# Minibinder variants against a heme NO-binding domain

The target is a heme NO-binding domain-containing protein from Pseudomonadota.

Target sequence: MKGIVFTEFIELVEDTFSMDMVDDILDDCDLDSGGAYTSVGLYDYNEMLQLVGALSKRSDTPIPDLLHVFGKHLIYKFSSNFSSMFEAAPDAFTFLEGIDNHVHLEVRKLYPDAELPQLGTERPDANTLLMHYQSNRPFAELAYGLMSGAIDYFGEAIEIIREDENTDGTVQTFILKKAG

Starting binder sequence: MTSEEKIKLLRRRLKEAIKKAEENGDIEKKKRLEWLTMVYFYISDILGGFDVDLALKEAENIIND

The two are predicted to dock like this:
Amino acid sequence: MKGIVFTEFIELVEDTFSMDMVDDILDDCDLDSGGAYTSVGLYDYNEMLQLVGALSKRSDTPIPDLLHVFGKHLIYKFSSNFSSMFEAAPDAFTFLEGIDNHVHLEVRKLYPDAELPQLGTERPDANTLLMHYQSNRPFAELAYGLMSGAIDYFGEAIEIIREDENTDGTVQTFILKKAG
Amino acid sequence: MTSEEKIKLLRRRLKEAIKKAEENGDIEKKKRLEWLTMVYFYISDILGGFDVDLALKEAENIIND
């Protein structure tokens, strides 16, 4: 996991809670990095789990809720950094399908055995999008936040229904349904 | 090269290639590079990790296409 993900998390904690909360969660954790992240450095994703766990205990907020908020924050930052991609998409479903269609299809053409997707898509009808999260990382709730934040960007009335496969957050199917 | 050096190179290559595609009016190449950047370089890194060597190869394929 690149260090910019950790610096974005730390900034969000400071802005949402306080610098004292940032200092407290860094002190609660046993981080090989020592809590010093460079934007292009590579760090173990378990450091993110430690930080979120520490924040959960200190804020009395469930880990899934914190991961969801962080996912929404990240997609909000992407809407600024990749504004042309968001502005070019006609709706939320087309944007979310782009995650699967534009990159995974291109990479699989050249490298059919590549282990790629953390988010697959399936469109059973015009009003329903299925999103399939699968990873060795227990970040299904973060993926949920990314989807929710993308929907918020487009301002659409879309319900997210979770088919819980009773995993530790490593496998989740999301059913996105347009209101109506 | 170290993984960090490859990540710096990939970030620079993607930024420069997107800017060049925009300047040349190559809308399709710009779109392909932007999706590769947001999805593979950032989203995949967050959710499951990414292969920097695969990302470099794919970026070069798009740039040279």
């Amino acid at each position: 996991m690149k260090g910019i993900v950790f610096t974005e998390f730390i900034e969000l904690v400071e802005d949402t809670f306080s610098m004292d909360m940032v200092d407290d969660i860094l002190d609660d954790c046993d981080l090989d990095s020592g809590g010093a992240y460079t934007s292009v450095g590579l760090y173990d994703y378990n450091e993110m789990l430690q930080l979120v766990g520490a924040l959960s205990k200190r804020s009395d907020t469930p880990i899934p809720d914190l991961l969801h908020v962080f996912g929404k924050h990240l997609i909000y930052k992407f809407s600024s950094n990749f504004s042309s991609m968001f502005e070019a998409a006609p709706d939320a479903f087309t944007f979310l399908e782009g995650i699967d269609n534009h990159v995974h299809l291109e990479v699989r053409k050249l490298y059919p055995d590549a282990e790629l997707p953390q988010l697959g898509t399936e469109r059973p009808d015009a009003n329903t999008l299925l999103m399939h999260y699968q990873s060795n990382r227990p970040f299904a709730e973060l993926a949920y936040g990314l989807m929710s934040g993308a929907i918020d960007y487009f301002g659409e009335a879309i319900e997210i229904i979770r088919e819980d496969e009773n995993t530790d957050g490593t496998v989740q199917t999301f059913i996105l349904k347009k209101a109506g | 090269m170290t993984s960090e050096e490859k990540i710096k190179l990939l970030r620079r290559r993607l930024k420069e290639a997107i800017k060049k595609a925009e300047e040349n009016g190559d809308i399709e190449k710009k779109k392909r590079l932007e999706w590769l950047t947001m999805v593979y370089f950032y989203i995949s890194d967050i959710l499951g990790g990414f292969d920097v060597d695969l990302a470099l190869k794919e970026a070069e394929n798009i740039i040279n296409d």

Every structure and outcome here is a computed prediction, not a laboratory measurement.

## Helices 2 and 3

The first variant, p.Arg32Tyr + p.Val39Leu in the binder's helix 2, is predicted to be very harmful. In the starting design, binder Arg32 forms a salt bridge with target Glu106, and binder Val39 rests against target Ile99 and Val103. The edits remove a charge and add bulk, but the variant cannot be placed reliably on the target, so no new contacts show which is at fault. The start remains the running best.

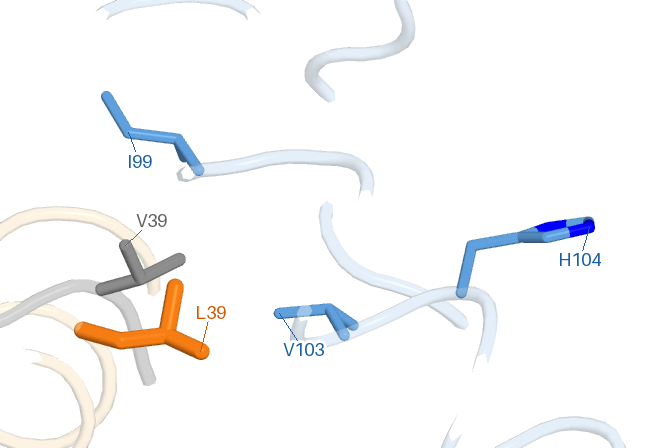
The p.Val39Leu edit with target Ile99, Val103 and His104, showing the old side chain in gray, the new one in orange and target residues in blue. Throughout, dashed lines are the polar contacts of just the one model drawn; a bond that most other predictions lack is treated as absent in the text.

Also in helix 2, p.Lys31Val + p.Ser44Ala is predicted to be helpful and becomes the running best. Binder Lys31 only grazes target His102, whereas valine settles against target Ser84, Met85 and Ala88. At binder position 44, serine brushes target Gln118 and alanine has no consistent partner. A compact nonpolar side chain plausibly suits the patch around target Met85, though neither edit is tested alone.

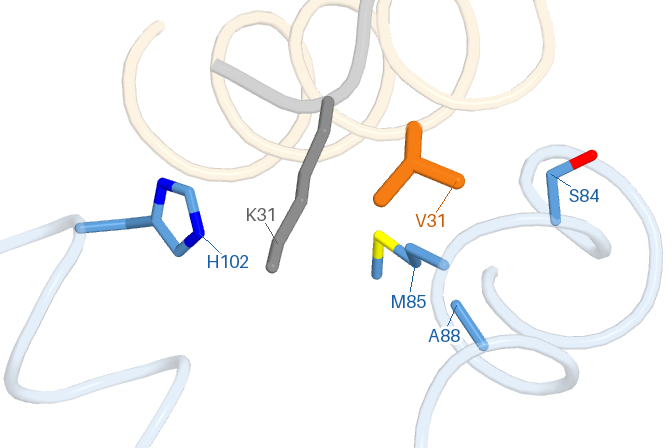
The p.Lys31Val edit with target Ser84, Met85, Ala88 and His102.

Combining a loop edit with one in helix 3, p.Phe50Ile + p.Glu58Val is predicted to help, and both edits carry forward. Binder Glu58 sits close to target Glu106, another negative charge, while valine packs against that residue and target Val107. At binder position 50, contact with target Lys2 gives way to a light touch on target Val103 and Leu116. Relief of charge repulsion is a reasonable explanation, but this pair alone cannot establish it.

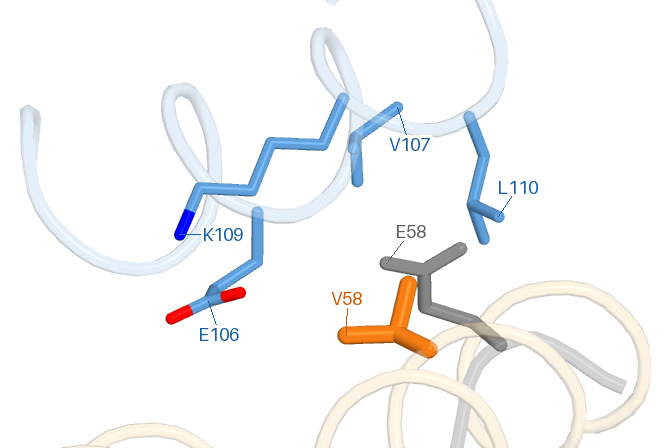
The p.Glu58Val edit beside target Glu106, Val107, Lys109 and Leu110.

For p.Tyr40Lys + p.Ile62His, in helices 2 and 3, the predicted effect is severely harmful, so neither edit stays. Binder Tyr40 lies against target Lys2 and makes a backbone hydrogen bond to it, whereas the new lysine contacts target Val107. Binder position 62 touches target Glu106 either way, but binder Arg32 loses its salt bridge to that glutamate. The disturbance seems to spread beyond the edited sites, and either edit could cause it.

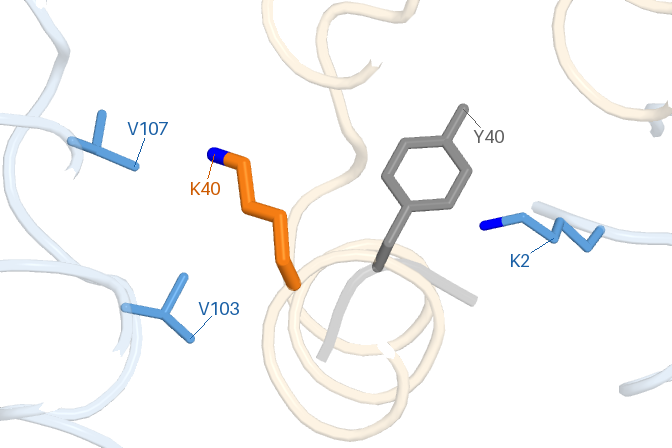
The p.Tyr40Lys edit with target Lys2, Val103 and Val107.

## Where helix 2 meets the loop

The single edit p.Ala44Glu, late in helix 2, is predicted to be harmless, with no real gain. Alanine hardly reaches target Lys2, while glutamate forms a salt bridge with it. The cost of taking charged groups out of water may cancel their attraction. The running best keeps Ala44.

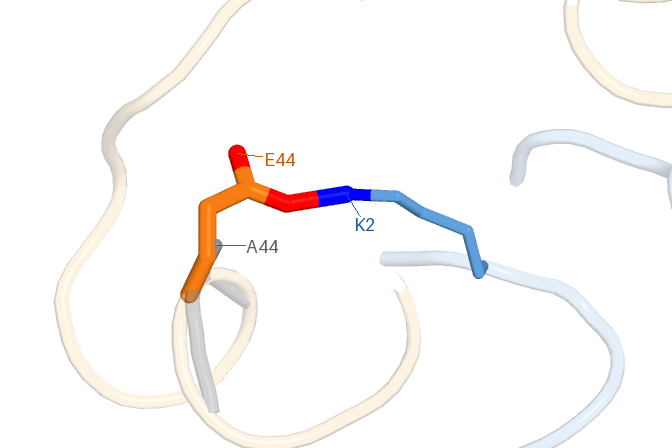
The p.Ala44Glu edit next to target Lys2.

Returning phenylalanine to the loop with p.Ile50Phe is predicted to be helpful, giving a new running best. Isoleucine only skims target Val103 and Leu116, but the larger ring packs against both, probably because it reaches farther across this hydrophobic surface. Binder Ile43, Ile46 and Leu47 also gain contact with target Leu146, Phe139 and Pro117, respectively. This suggests that p.Glu58Val supplies the benefit in the earlier pair.

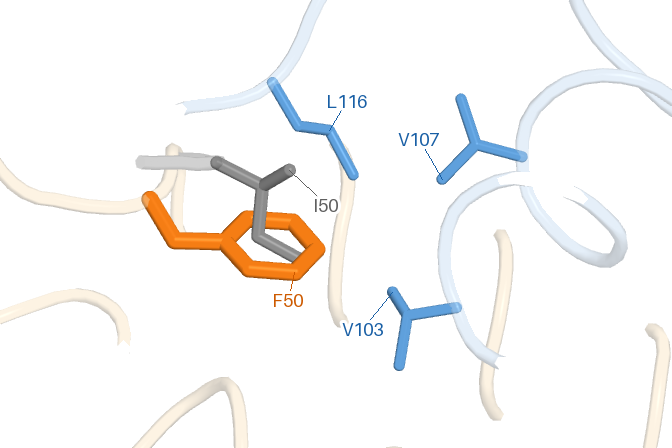
The p.Ile50Phe edit with target Val103, Val107 and Leu116.

## The face of helix 2 and its flanking helices

In helix 2, p.Arg32Leu is predicted to be harmless, leaving the design about level, and is not kept. Leucine still leans on target Glu106, but loses both arginine's salt bridge to it and the unfavorable approach to positively charged target Lys109. Those electrostatic effects may roughly offset each other.

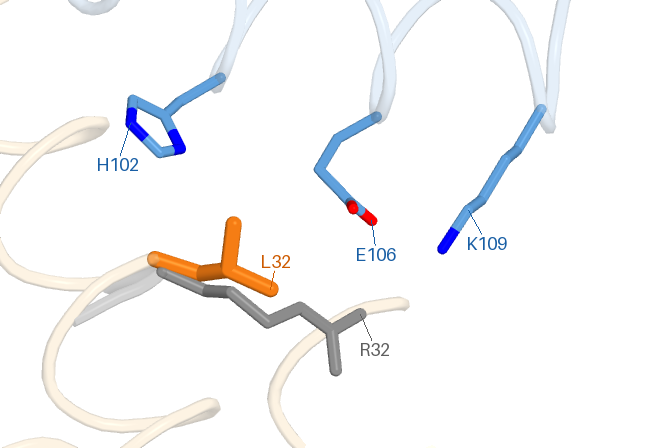
The p.Arg32Leu edit with target His102, Glu106 and Lys109.

The helix 2 pair p.Glu34Gln + p.Met38Phe comes out as harmful in the prediction and is dropped. Binder Glu34 lies against target Phe82, Ser84 and Met85 and hydrogen bonds to the backbone of the latter two. Glutamine retains only the Met85 packing. Binder Met38 touches target Phe78 and Met85, and phenylalanine adds target Phe82, Phe86 and Phe95. The lost hydrogen bonds may outweigh that extra packing, or the rigid ring may crowd the site.

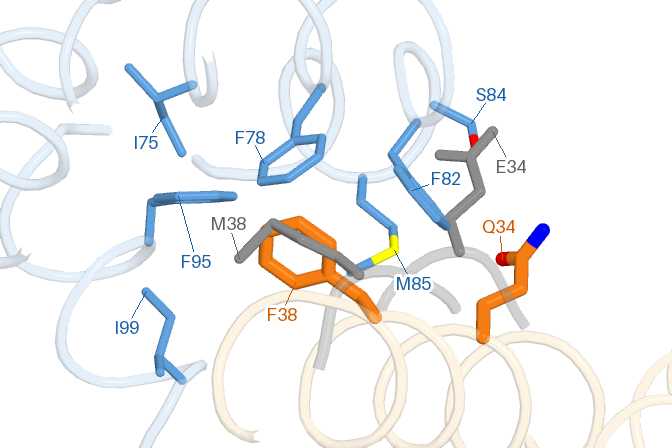
The p.Glu34Gln + p.Met38Phe edits among target Ile75, Phe78, Phe82, Ser84, Met85, Phe95 and Ile99.

With p.Glu4Gln + p.Val39Lys, in helices 1 and 2, the predicted effect is neutral, and the running best stands. Binder position 4 shifts from target Gly41 to Val40. Binder Lys39 keeps valine's contact with target Val103, adding a salt bridge to target Asp100 and a hydrogen bond to the backbone of target Ile99. Lysine's hydrocarbon stem may stand in for valine while its charged tip finds polar partners.

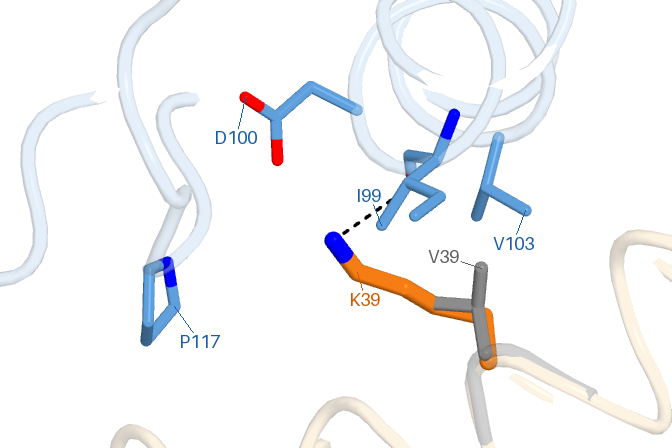
The p.Val39Lys edit with target Ile99, Asp100, Val103 and Pro117.

The variant p.Glu34Arg + p.Ile62His, spanning helices 2 and 3, is predicted to be very harmful and is set aside. Binder Arg34 hydrogen bonds to target Ser84 and the backbone of target Asn81, but lacks glutamate's bond to the target Met85 backbone. Binder Lys30 also loses its hold on target Ser84. Binder His62 keeps isoleucine's packing against target Glu106 and adds a hydrogen bond. Charge reversal could upset the polar network around target Ser84, although p.Ile62His now appears in two badly affected variants and may contribute.

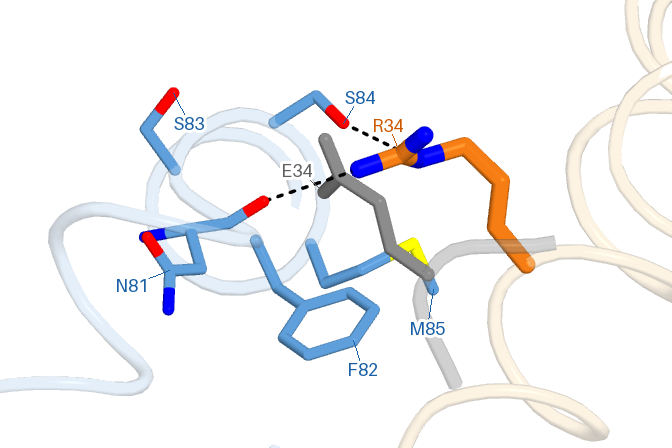
The p.Glu34Arg edit beside target Asn81, Phe82, Ser83, Ser84 and Met85.

Placing two glutamates in helix 2, p.Trp35Glu + p.Asp45Glu is predicted to do harm and goes no further. Binder Trp35 spans target Met85, Phe95, Gly98, Ile99 and His102, of which glutamate reaches only Met85 and His102. Binder Glu45 preserves aspartate's interactions with target Met1, Lys2 and Arg137, adding contact with target Val5 and a salt bridge to that arginine. Swapping a large ring for a charge in a mostly nonpolar pocket looks the likelier cause, but the edits are not separated.

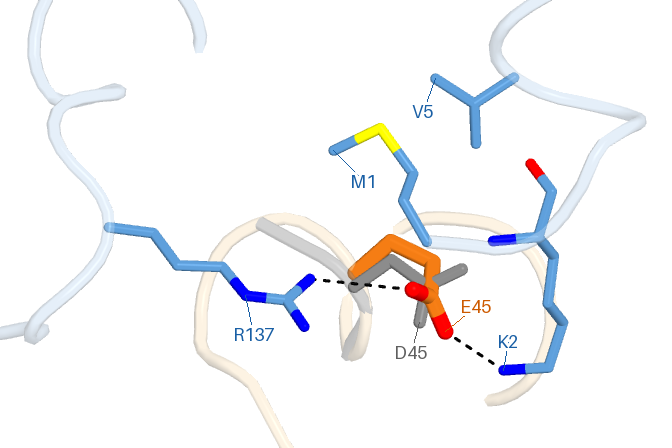
The p.Asp45Glu edit with target Met1, Lys2, Val5 and Arg137.

For p.Glu4Trp + p.Glu34Val, in helices 1 and 2, the prediction is harmful, leaving the running best unchanged. Binder Trp4 meets target Leu42 instead of Gly41. Binder Val34 still touches target Met85, but its side chain cannot reproduce glutamate's hydrogen bonds. Binder Ile7 and Lys8 also lose contact with target Val40. Every replacement of binder Glu34 so far accompanies a setback, which suggests its bonds matter, though each comes with another edit.

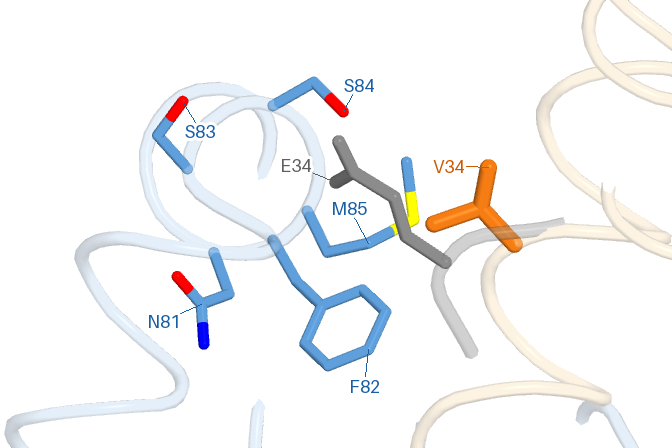
The p.Glu34Val edit with target Asn81, Phe82, Ser83, Ser84 and Met85.

## The outer helices and the loop region

On its own, p.Ile62Lys in helix 3 is predicted to be harmful and is not adopted. Both side chains lie against target Glu106, and lysine even adds a salt bridge, so the local contacts do not explain the result. Elsewhere, binder Tyr40 loses its backbone hydrogen bond to target Lys2. Together with the histidine variants, this suggests that nonpolar isoleucine helps hold the binder in a favorable arrangement.

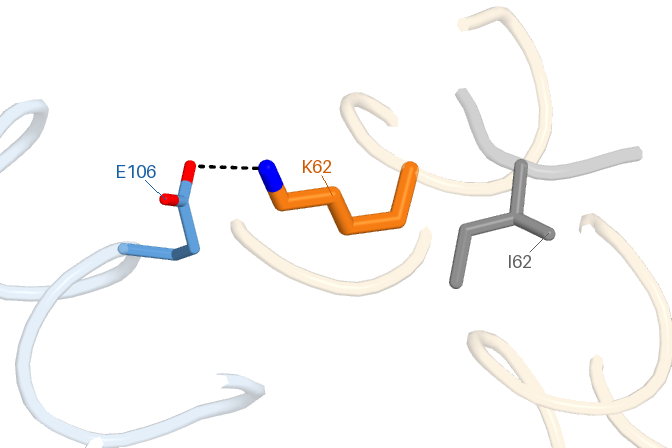
The p.Ile62Lys edit next to target Glu106.

At the junction of helix 2 and the loop, p.Ile46Arg + p.Gly48Ser has a harmful predicted effect and is discarded. Binder Ile46 nestles against target Phe139 and Leu142, with a backbone hydrogen bond to target Tyr133. Arginine gives these up and merely brushes target Arg137. Binder Ser48 meets target Pro117 more fully than glycine does. A positive charge probably fits poorly on a hydrophobic patch beside another arginine, and losing glycine could also strain the turn.

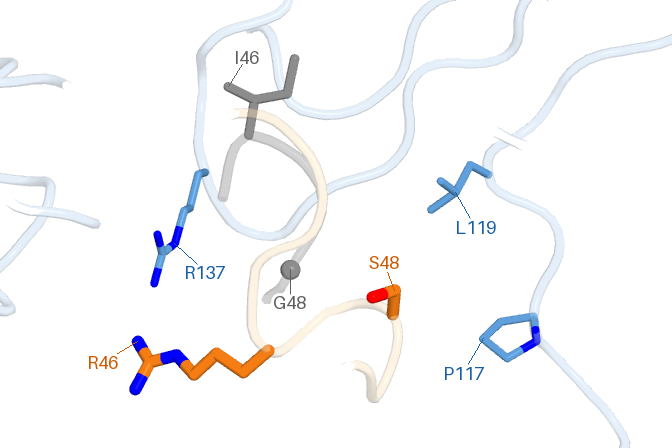
The p.Ile46Arg + p.Gly48Ser edits with target Pro117, Leu119 and Arg137, the old binder superimposed on the new pose.

In helices 2 and 3, p.Tyr42His + p.Leu54Phe is predicted to be harmful, so the running best holds. Binder Tyr42 contacts target Ile4, Leu74 and Phe78, while histidine touches target Phe78 and Phe82. Binder Phe54 keeps leucine's contacts with target Val107 and Tyr111 and adds target Ala114. The smaller, more polar histidine may fill its hydrophobic site poorly, or the bulkier phenylalanine may shift helix 3.

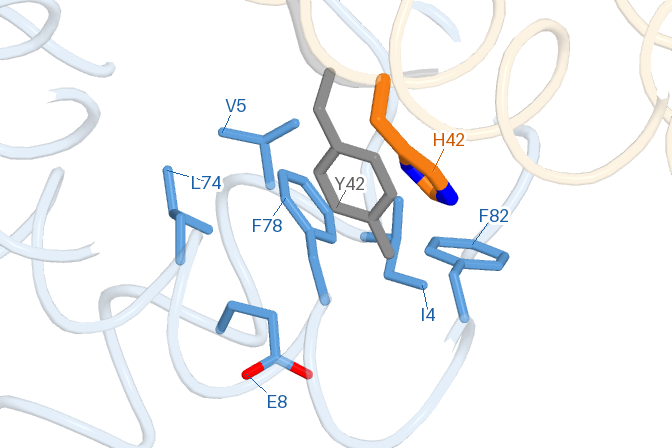
The p.Tyr42His edit among target Ile4, Val5, Glu8, Leu74, Phe78 and Phe82.

Reversing a charge in helix 1, p.Glu4Arg is predicted to be harmless but no improvement, and it is not carried forward. Glutamate's contact with target Gly41 is exchanged for a hydrogen bond to target Thr38. Charge seems to matter little at this binder position.

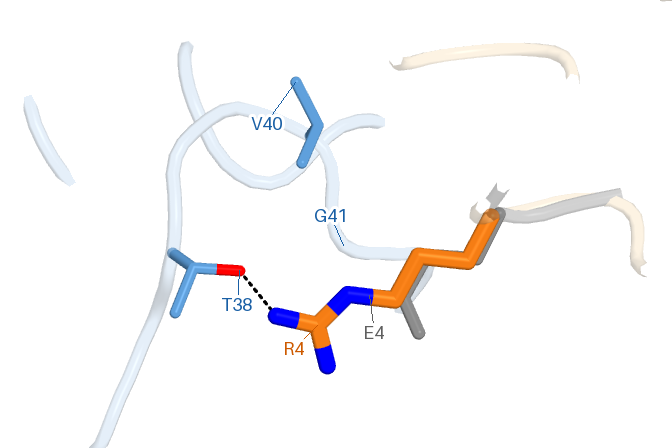
The p.Glu4Arg edit with target Thr38, Val40 and Gly41.

## The whole interface

The best design overall is the start plus p.Lys31Val + p.Ser44Ala + p.Glu58Val, with its original Phe50 in place. It is predicted to be far better than the start, and its interface is modelled with confidence.

Final binder sequence: MTSEEKIKLLRRRLKEAIKKAEENGDIEKKVRLEWLTMVYFYIADILGGFDVDLALKVAENIIND

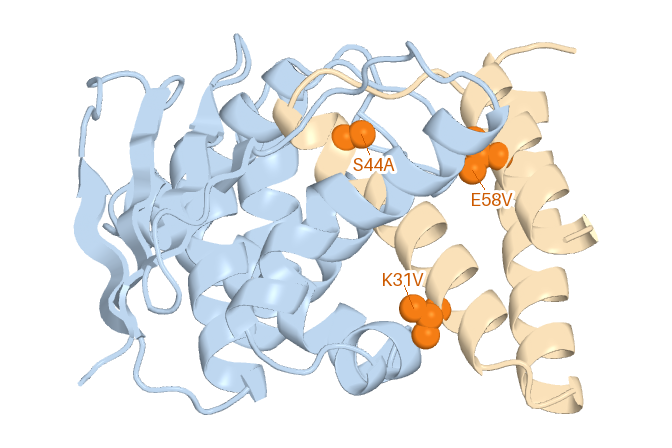
The final complex, with the target in pale blue, the binder in pale orange and the side chains that differ from the start as orange spheres.

The predictions favor a largely hydrophobic face along the binder's helix 2 and loop. Binder Trp35 occupies the pocket around target Phe95, binder Tyr42 meets target Leu74 and Phe78, and binder Ile46 covers target Phe139 and Leu142. Evidence for these comes from paired edits, whereas the preference for phenylalanine over isoleucine at binder position 50 is isolated. The favored design also has compact nonpolar residues at binder position 31, facing target Met85, and at binder positions 58 and 62, facing target Glu106.

Around that face, the predictions favor keeping binder Glu34, which hydrogen bonds to the target backbone at Ser84 and Met85. Binder Asp45 supplies an acidic partner for target Lys2, although its importance is not tested alone. Binder positions 4, 32, 39 and 44 each accept at least one substitution without a clear predicted cost.

The predictions argue against an acid at binder position 58, charges in place of binder Trp35 or Ile46, lysine or probably histidine at binder position 62, and the combination p.Arg32Tyr + p.Val39Leu. An added salt bridge is no assurance of better predicted binding here: the favored variants are those that extend nonpolar packing while keeping the main anchoring side chains.